Designing a two-helix minibinder against a bacterial ferritin-like protein

The binder covers a mostly helical surface of a bacterial ferritin-like diiron domain-containing protein, where a small nonpolar patch lies among many acidic side chains. All structures and binding outcomes here are computational estimates, and none has been measured.

Target sequence: MANQLIDLLNKVLEQEHACAIRYATHAAMVSGPYAEAVAARFKEIAGDEIMHAEMLRDRIITLGGVPSMQVSADDLKHGDNLETMLNINIAEEKHAIKAYLAILKNIPADNIILHRTIEDIIRDEQEHLEELENLVAGH

Starting binder: MSRRRRERYRRRRRRRRIRIIALILRAIARLARRLRSGSEDPAEIIRQIAFLIRMLRFLIRRL

Here is the predicted structure of the unmutated complex.
């Protein structure tokens, strides 16, 4: 049970690092008259994902686990224009939220700090998703 | 990650969002000047301004 939870936490840790790389890469590649603003926002989201990784490492260590140093290759995707980048990032935010919701089901009821940690991450990911959907809807 | 570290991150995030709002406003101003010049397709410029306005409104609501 604890090993399964640690494995799930490590999987999302690997996804968070991949997500940070993806957003930073998209920020560097975005172009057009809105590129400066969008790049700045993507860089900020990448920073959020690095903070999530810190939070997950702390929880994994507290559970007696070893934090993974792997990066999820499946979450590393290029986009050649803003619309493709937005759609890729929307899909990955949805996948992340689903993964975190599954983790919530595996948290012991008395581990309140881990539960709150995962809920806080879900709140951030939901905000990212809503922002991206708002941008793609009017393109 | 401790509560205090998260709070400092949120404060820095708020400051960065204010900076991004300034970037958006400058981009809108540049597009508005291009629209006034009359040398380009106004429909395309208006679509670009509309995109920036949606981005701006989202950030302001979450400031």
């Amino acid at each position: 049970m604890a090993n399964q939870l640690i494995d799930l936490l490590n999987k999302v840790l690997e996804q968070e690092h991949a997500c940070a790389i993806r957003y930073a890469t998209h920020a560097a590649m975005v172009s057009g008259p809105y590129a400066e603003a969008v790049a700045a926002r993507f860089k900020e989201i990448a920073g959020d994902e690095i903070m999530h990784a810190e939070m997950l490492r702390d929880r994994i260590i507290t559970l007696g686990g070893v934090p993974s140093m792997q990066v999820s290759a499946d979450d590393l995707k290029h986009g050649d224009n803003l619309e493709t980048m937005l759609n890729i990032n929307i899909a990955e935010e949805k996948h992340a939220i689903k993964a975190y919701l599954a983790i919530l089901k595996n948290i012991p009821a008395d581990n309140i700090i881990l539960h709150r940690t995962i809920e806080d991450i879900i709140r951030d990911e939901q905000e990212h998703l809503e922002e991206l959907e708002n941008l793609v809807a009017g393109h | 990650m401790s509560r205090r570290r998260r709070e400092r991150y949120r404060r820095r995030r708020r400051r960065r969002r204010i900076r991004i709002i300034a970037l958006i406003l400058r981009a809108i101003a540049r597009l508005a000047r291009r629209l006034r010049s009359g040398s380009e397709d106004p429909a395309e410029i208006i679509r670009q301004i509309a995109f920036l306005i949606r981005m701006l409104r989202f950030l302001i609501r979450r400031l």

Each variant is made from and compared with the parent, the best design so far. Substitutions are always in the binder, and target residues are marked as such.

Problem: How does R17A/M55L/F58H affect the starting design?

Solution: It is predicted to weaken binding. In helix 1, A17 loses arginine's salt bridges to target E44 and E127. In helix 2, L55 loses target V38, while H58 hydrogen-bonds to target E131 but no longer rests on target E127 and E130. Any of these losses could contribute.

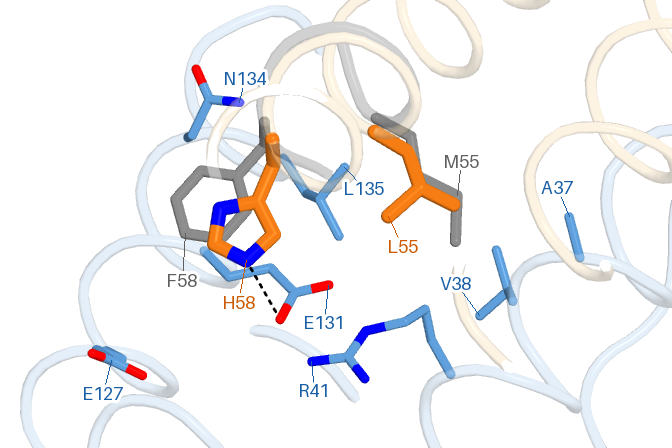
M55L/F58H near target V38, E127 and E131, with old side chains gray, new ones orange and target residues blue. Each close-up shows one of several predicted models, with close polar atoms joined by dashes; the description keeps to bonds found in a majority of the models.

Problem: What does R30Y/F58R do?

Solution: Predicted affinity falls. R58 forms a salt bridge with target E130, but binder R17 loses its bridge to target E127, and Y30 finds no stable partner. Despite the acidic surroundings, position 58 may be better served by a ring lying against the glutamates' nonpolar stems.

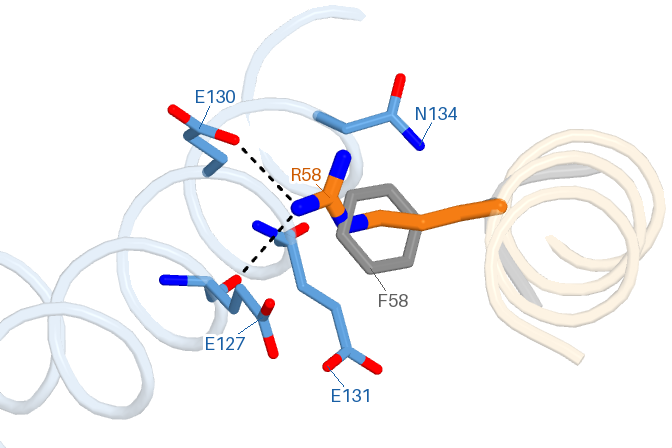
F58R beside target E127, E130 and E131.

Problem: How does R13K/A27E fare?

Solution: It is a better predicted binder and becomes the parent. Position 13 trades a salt bridge with target D124 for one with target D48 and lies against target E44. This seems the likelier source of the gain, since E27 sits near the like-charged target E36, but neither substitution is tested alone.

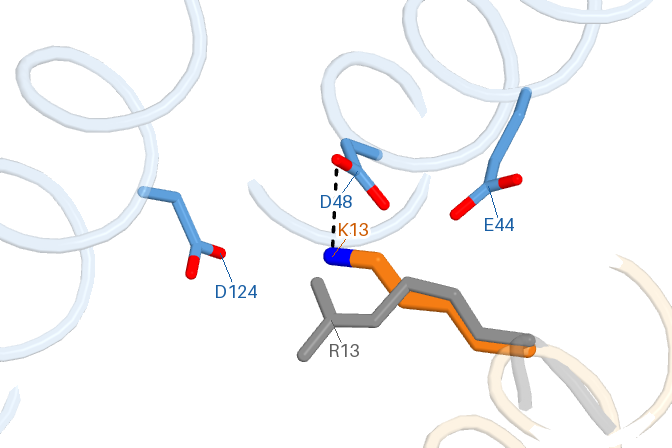
R13K with target E44, D48 and D124.

Problem: What follows from I24A/M55L?

Solution: The pair is predicted to destabilize the complex. Binder M55 reaches target A37, V38, R41 and L135, whereas leucine keeps only the first. Position 24 just grazes target A37 either way. Methionine's longer, flexible chain probably fits this patch better.

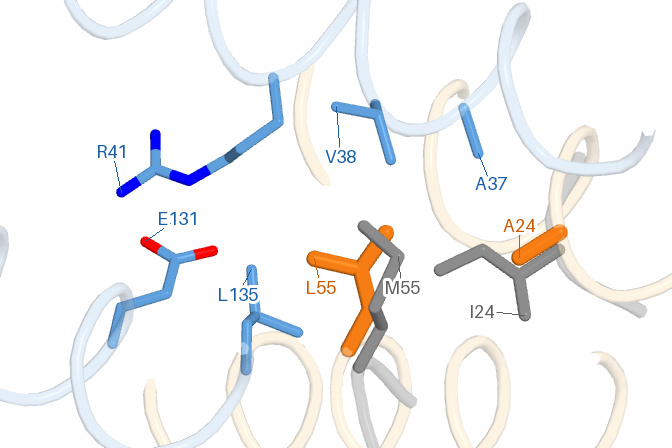
I24A/M55L near target A37, V38, R41 and L135.

Problem: How does Y9R/F58H compare with the parent?

Solution: Predicted binding is much weaker. R9 still touches target M51 but lacks tyrosine's hydrogen bonds to target G47 and D48. H58 retains only target E131 of phenylalanine's partners, so both helices give up contacts at once.

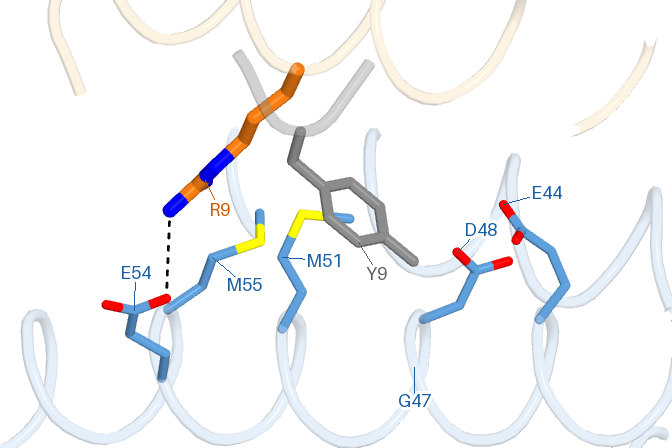
Y9R beside target G47, D48 and M51.

Problem: What is the effect of K13H/Q48N?

Solution: Predicted affinity falls. H13 hydrogen-bonds to target E44 but loses the salt bridge to target D48, while N48 keeps glutamine's contacts with target P33 and Y34. The lost charge pair is a plausible cause, as histidine is shorter and mostly neutral.

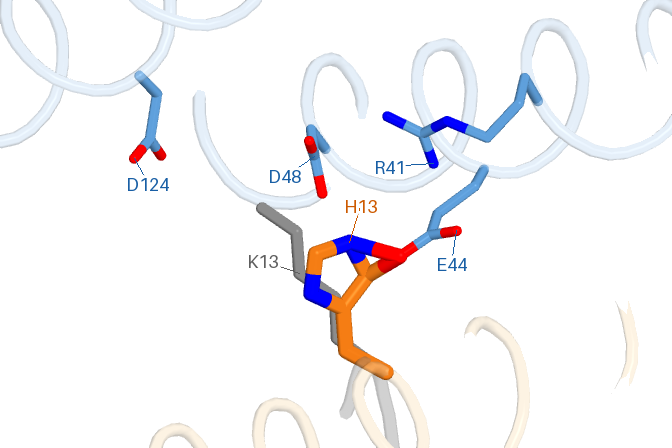
K13H near target E44 and D48.

Problem: What happens with R8E/R17S/L23I?

Solution: This is a far poorer predicted binder. Position 8 has no lasting target contact, and I23 covers target E36 and A37 as leucine does. Suspicion therefore falls on the small, neutral S17, which cannot replace the salt bridges to target E44 and E127.

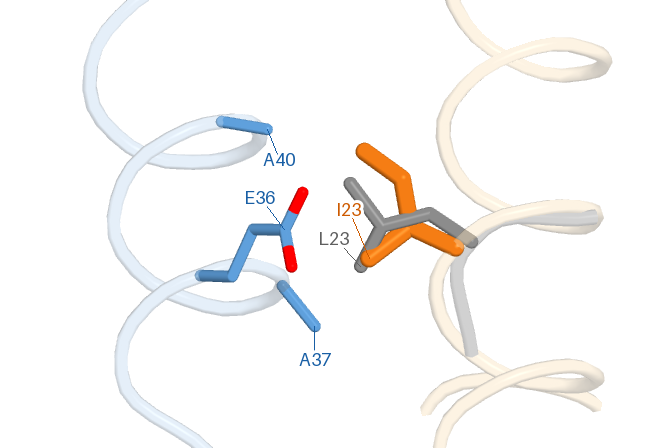
L23I against target E36, A37 and A40.

Problem: How does the complex respond to R16L/L52K?

Solution: The variant is predicted to destabilize it greatly. The binder cannot be placed reliably, so its new contacts are unknown. In the parent, R16 only brushes target E44, while L52 lies against target Y34, where a charged lysine may be costly.

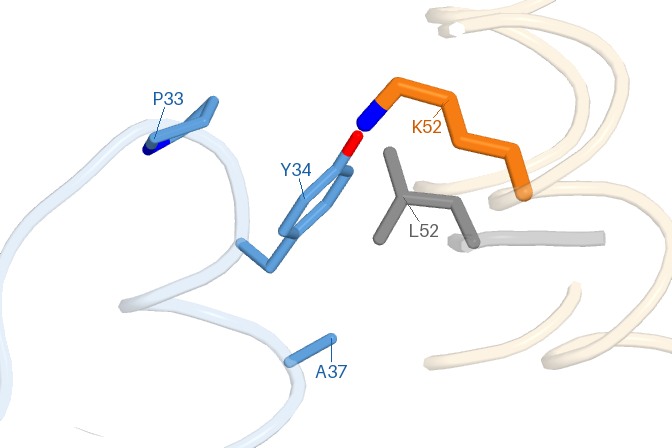
L52K with target P33, Y34 and A37.

Problem: What does L23K/E27I/L52F do?

Solution: It is predicted to strengthen binding and is carried forward as the parent. K23 gives up target A37 but forms a salt bridge with target E36, and I27 removes a negative charge near that same glutamate. The larger F52 keeps target Y34 and also reaches target A37. All are chemically sensible, and the credit cannot be divided.

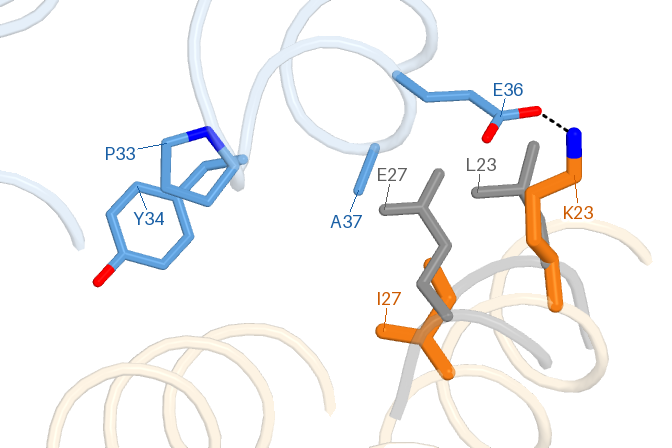
L23K/E27I near target P33, E36 and A37.

Problem: How does R17W/R54L/M55P fare?

Solution: Predicted affinity falls sharply, and no reliable bound arrangement emerges. The variant removes R17's charge, R54's side-chain hydrogen bonding at target N134, and the methionine that covers target A37, V38 and L135. Proline may also disrupt helix 2.

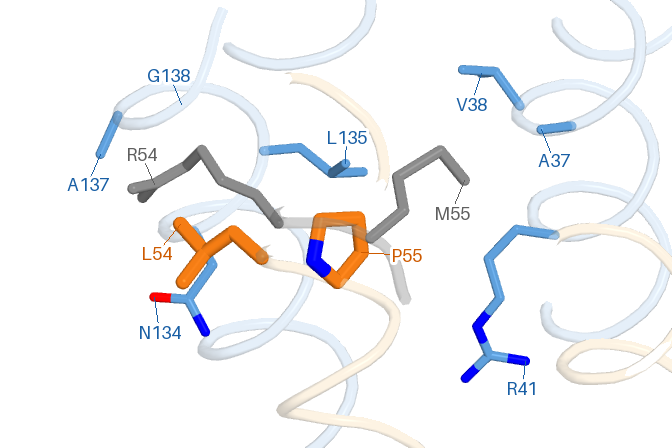
R54L/M55P beside target V38, N134 and L135.

Problem: What results from Y9R/R16I/I27E?

Solution: Predicted binding is about unchanged, and the parent stays. R9 keeps target M51 but loses the hydrogen bonds to target D48, position 16 still only skims target E44, and E27 again approaches target E36. Tyrosine's hydrogen bonds thus appear dispensable, unless another change offsets their loss.

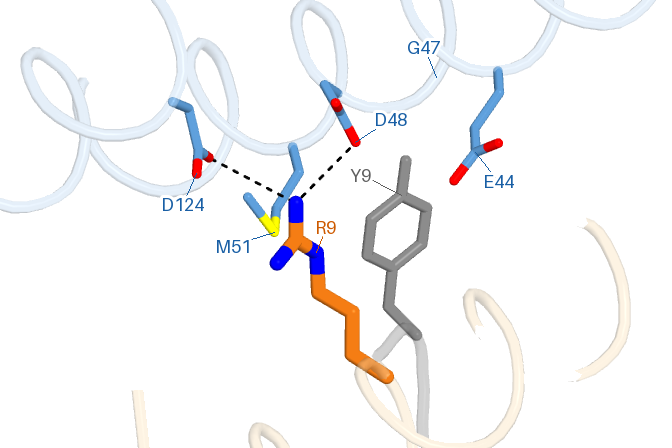
Y9R near target G47, D48 and M51.

Problem: How does I18R/F58H compare?

Solution: It is predicted to weaken binding greatly. Position 18 makes no consistent target contact in either form. H58 holds target E131 but loses target E127, E130 and N134, and binder R17 loses its bridge to target E127. This points to the phenyl ring's value, although R18 could disturb the binder itself.

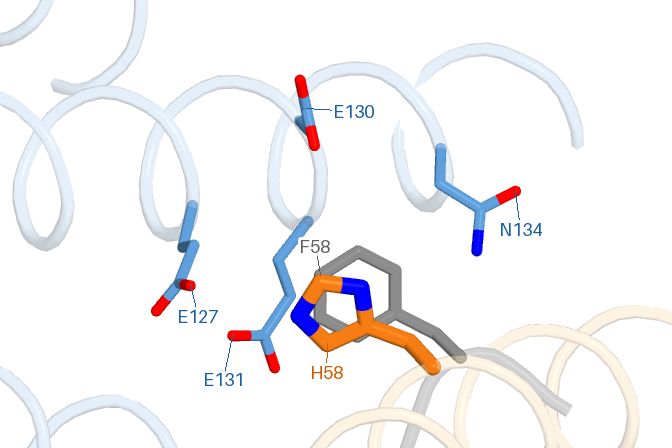
F58H among target E127, E130, E131 and N134.

Problem: What happens with Y9R/I27E/M55L?

Solution: Predicted binding is much weaker, even though R9 forms a salt bridge with target D48. E27 stays off the target, and L55 loses target A37 and V38 while touching target R41 and L135. Because Y9R/I27E is tolerated alongside R16I, M55L is the leading suspect.

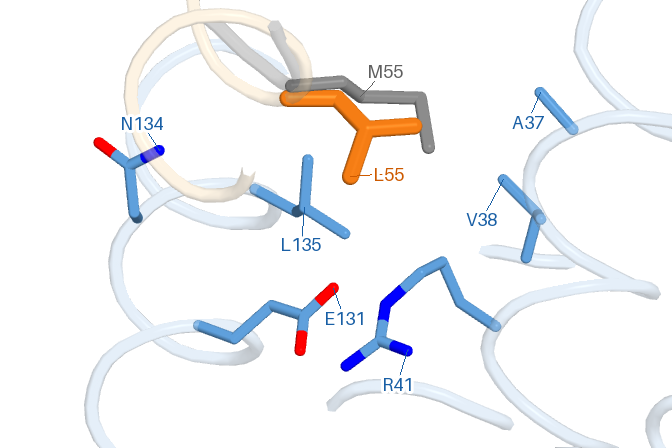
M55L with target A37, V38, R41 and L135.

Problem: What is the effect of R5N/F58Y/R62K?

Solution: The variant is a poorer predicted binder. N5 loses a salt bridge to target E54, and K62, though still positive, loses those to target E127 and E130. Y58 hydrogen-bonds to the backbone of target E127 but leaves target N134. The missing bridges may matter as much as the altered ring.

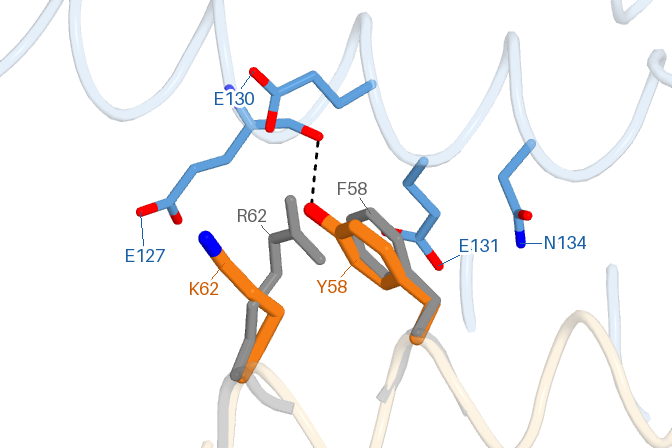
F58Y/R62K near target E127, E130 and N134.

Problem: What does K23L/R54H/M55G do?

Solution: Predicted affinity falls steeply, and the binder's placement is too uncertain to read contacts from. Leucine cannot form K23's bridge to target E36, and histidine lacks R54's reach around target N134. Glycine offers the nonpolar patch no side chain and may loosen the helix.

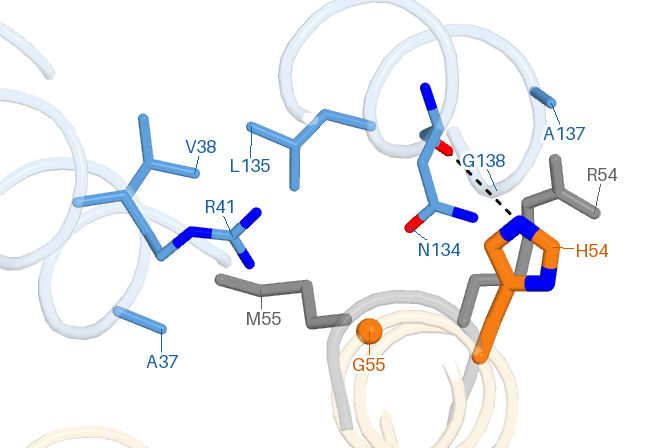
R54H/M55G beside target V38, N134 and L135.

Problem: How does I24A/I27E fare?

Solution: It is predicted to destabilize the complex. A24 loses a marginal touch on target A37, position 27 has no stable partner before or after, and binder R54 slips off target A137. These small contact changes do not clearly explain the result.

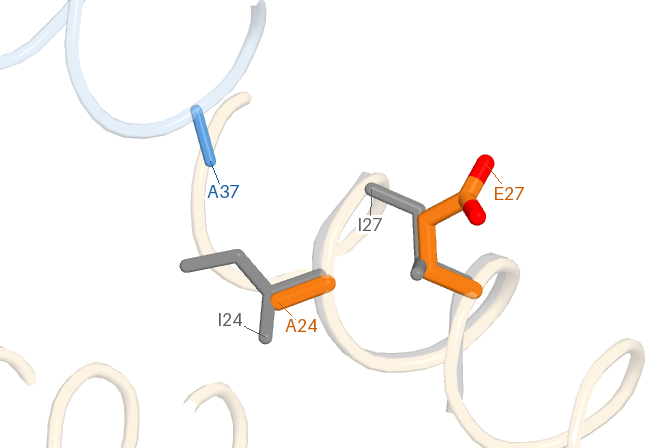
I24A/I27E near target A37.

Problem: What follows from R5T/Y9R/F51L?

Solution: Predicted binding is far weaker, and with no dependable model of the complex, the new contacts are unknown. In the parent, R5 forms a salt bridge with target E54, Y9 hydrogen-bonds to target D48, and F51 nestles among target Y34, V38, L135 and H139. Since Y9R can be tolerated, the likelier causes are a leucine too small to fill the ring's place, the lost charge at position 5, or both.

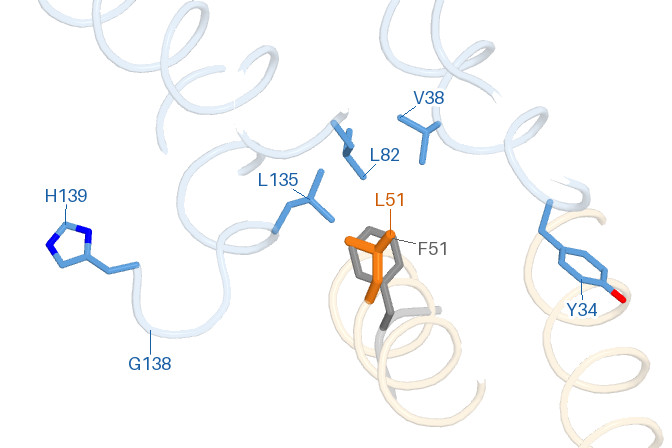
F51L among target Y34, V38, L135 and H139.

The best design combines R13K/A27E with the later L23K/E27I/L52F, for a net change of R13K/L23K/A27I/L52F. It is a far better predicted binder than the start, with a confidently modelled interface.

Final binder: MSRRRRERYRRRKRRRRIRIIAKILRIIARLARRLRSGSEDPAEIIRQIAFFIRMLRFLIRRL

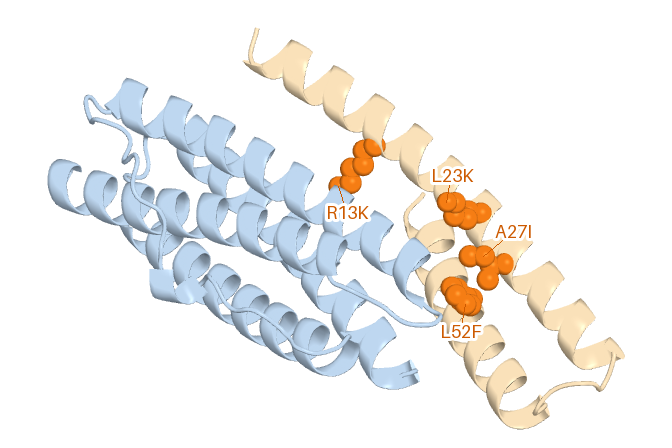
The final complex, with the target pale blue, the binder pale orange and side chains that differ from the start as orange spheres.

The predictions favor nonpolar packing flanked by long, positive side chains, though every variant combines substitutions, so individual roles are inferred. On helix 2, aromatic F51 and F52 and flexible M55 cover the patch formed by target Y34, A37, V38 and L135. Binder F58 lies across target E127, E130, E131 and N134, and binder R54 hydrogen-bonds to the last of these.

Around this core, the favored design pairs R5 with target E54, K13 with target D48, R17 with target E44 and E127, K23 with target E36, and R62 with target E127 and E130. Position 27 appears best left uncharged, although glutamate is sometimes tolerated, as is arginine at 9. The predictions argue against replacing R17, shrinking F51, shortening binder M55 even to leucine, charging position 52, or exchanging F58 for a more polar residue, even one that gains a hydrogen bond.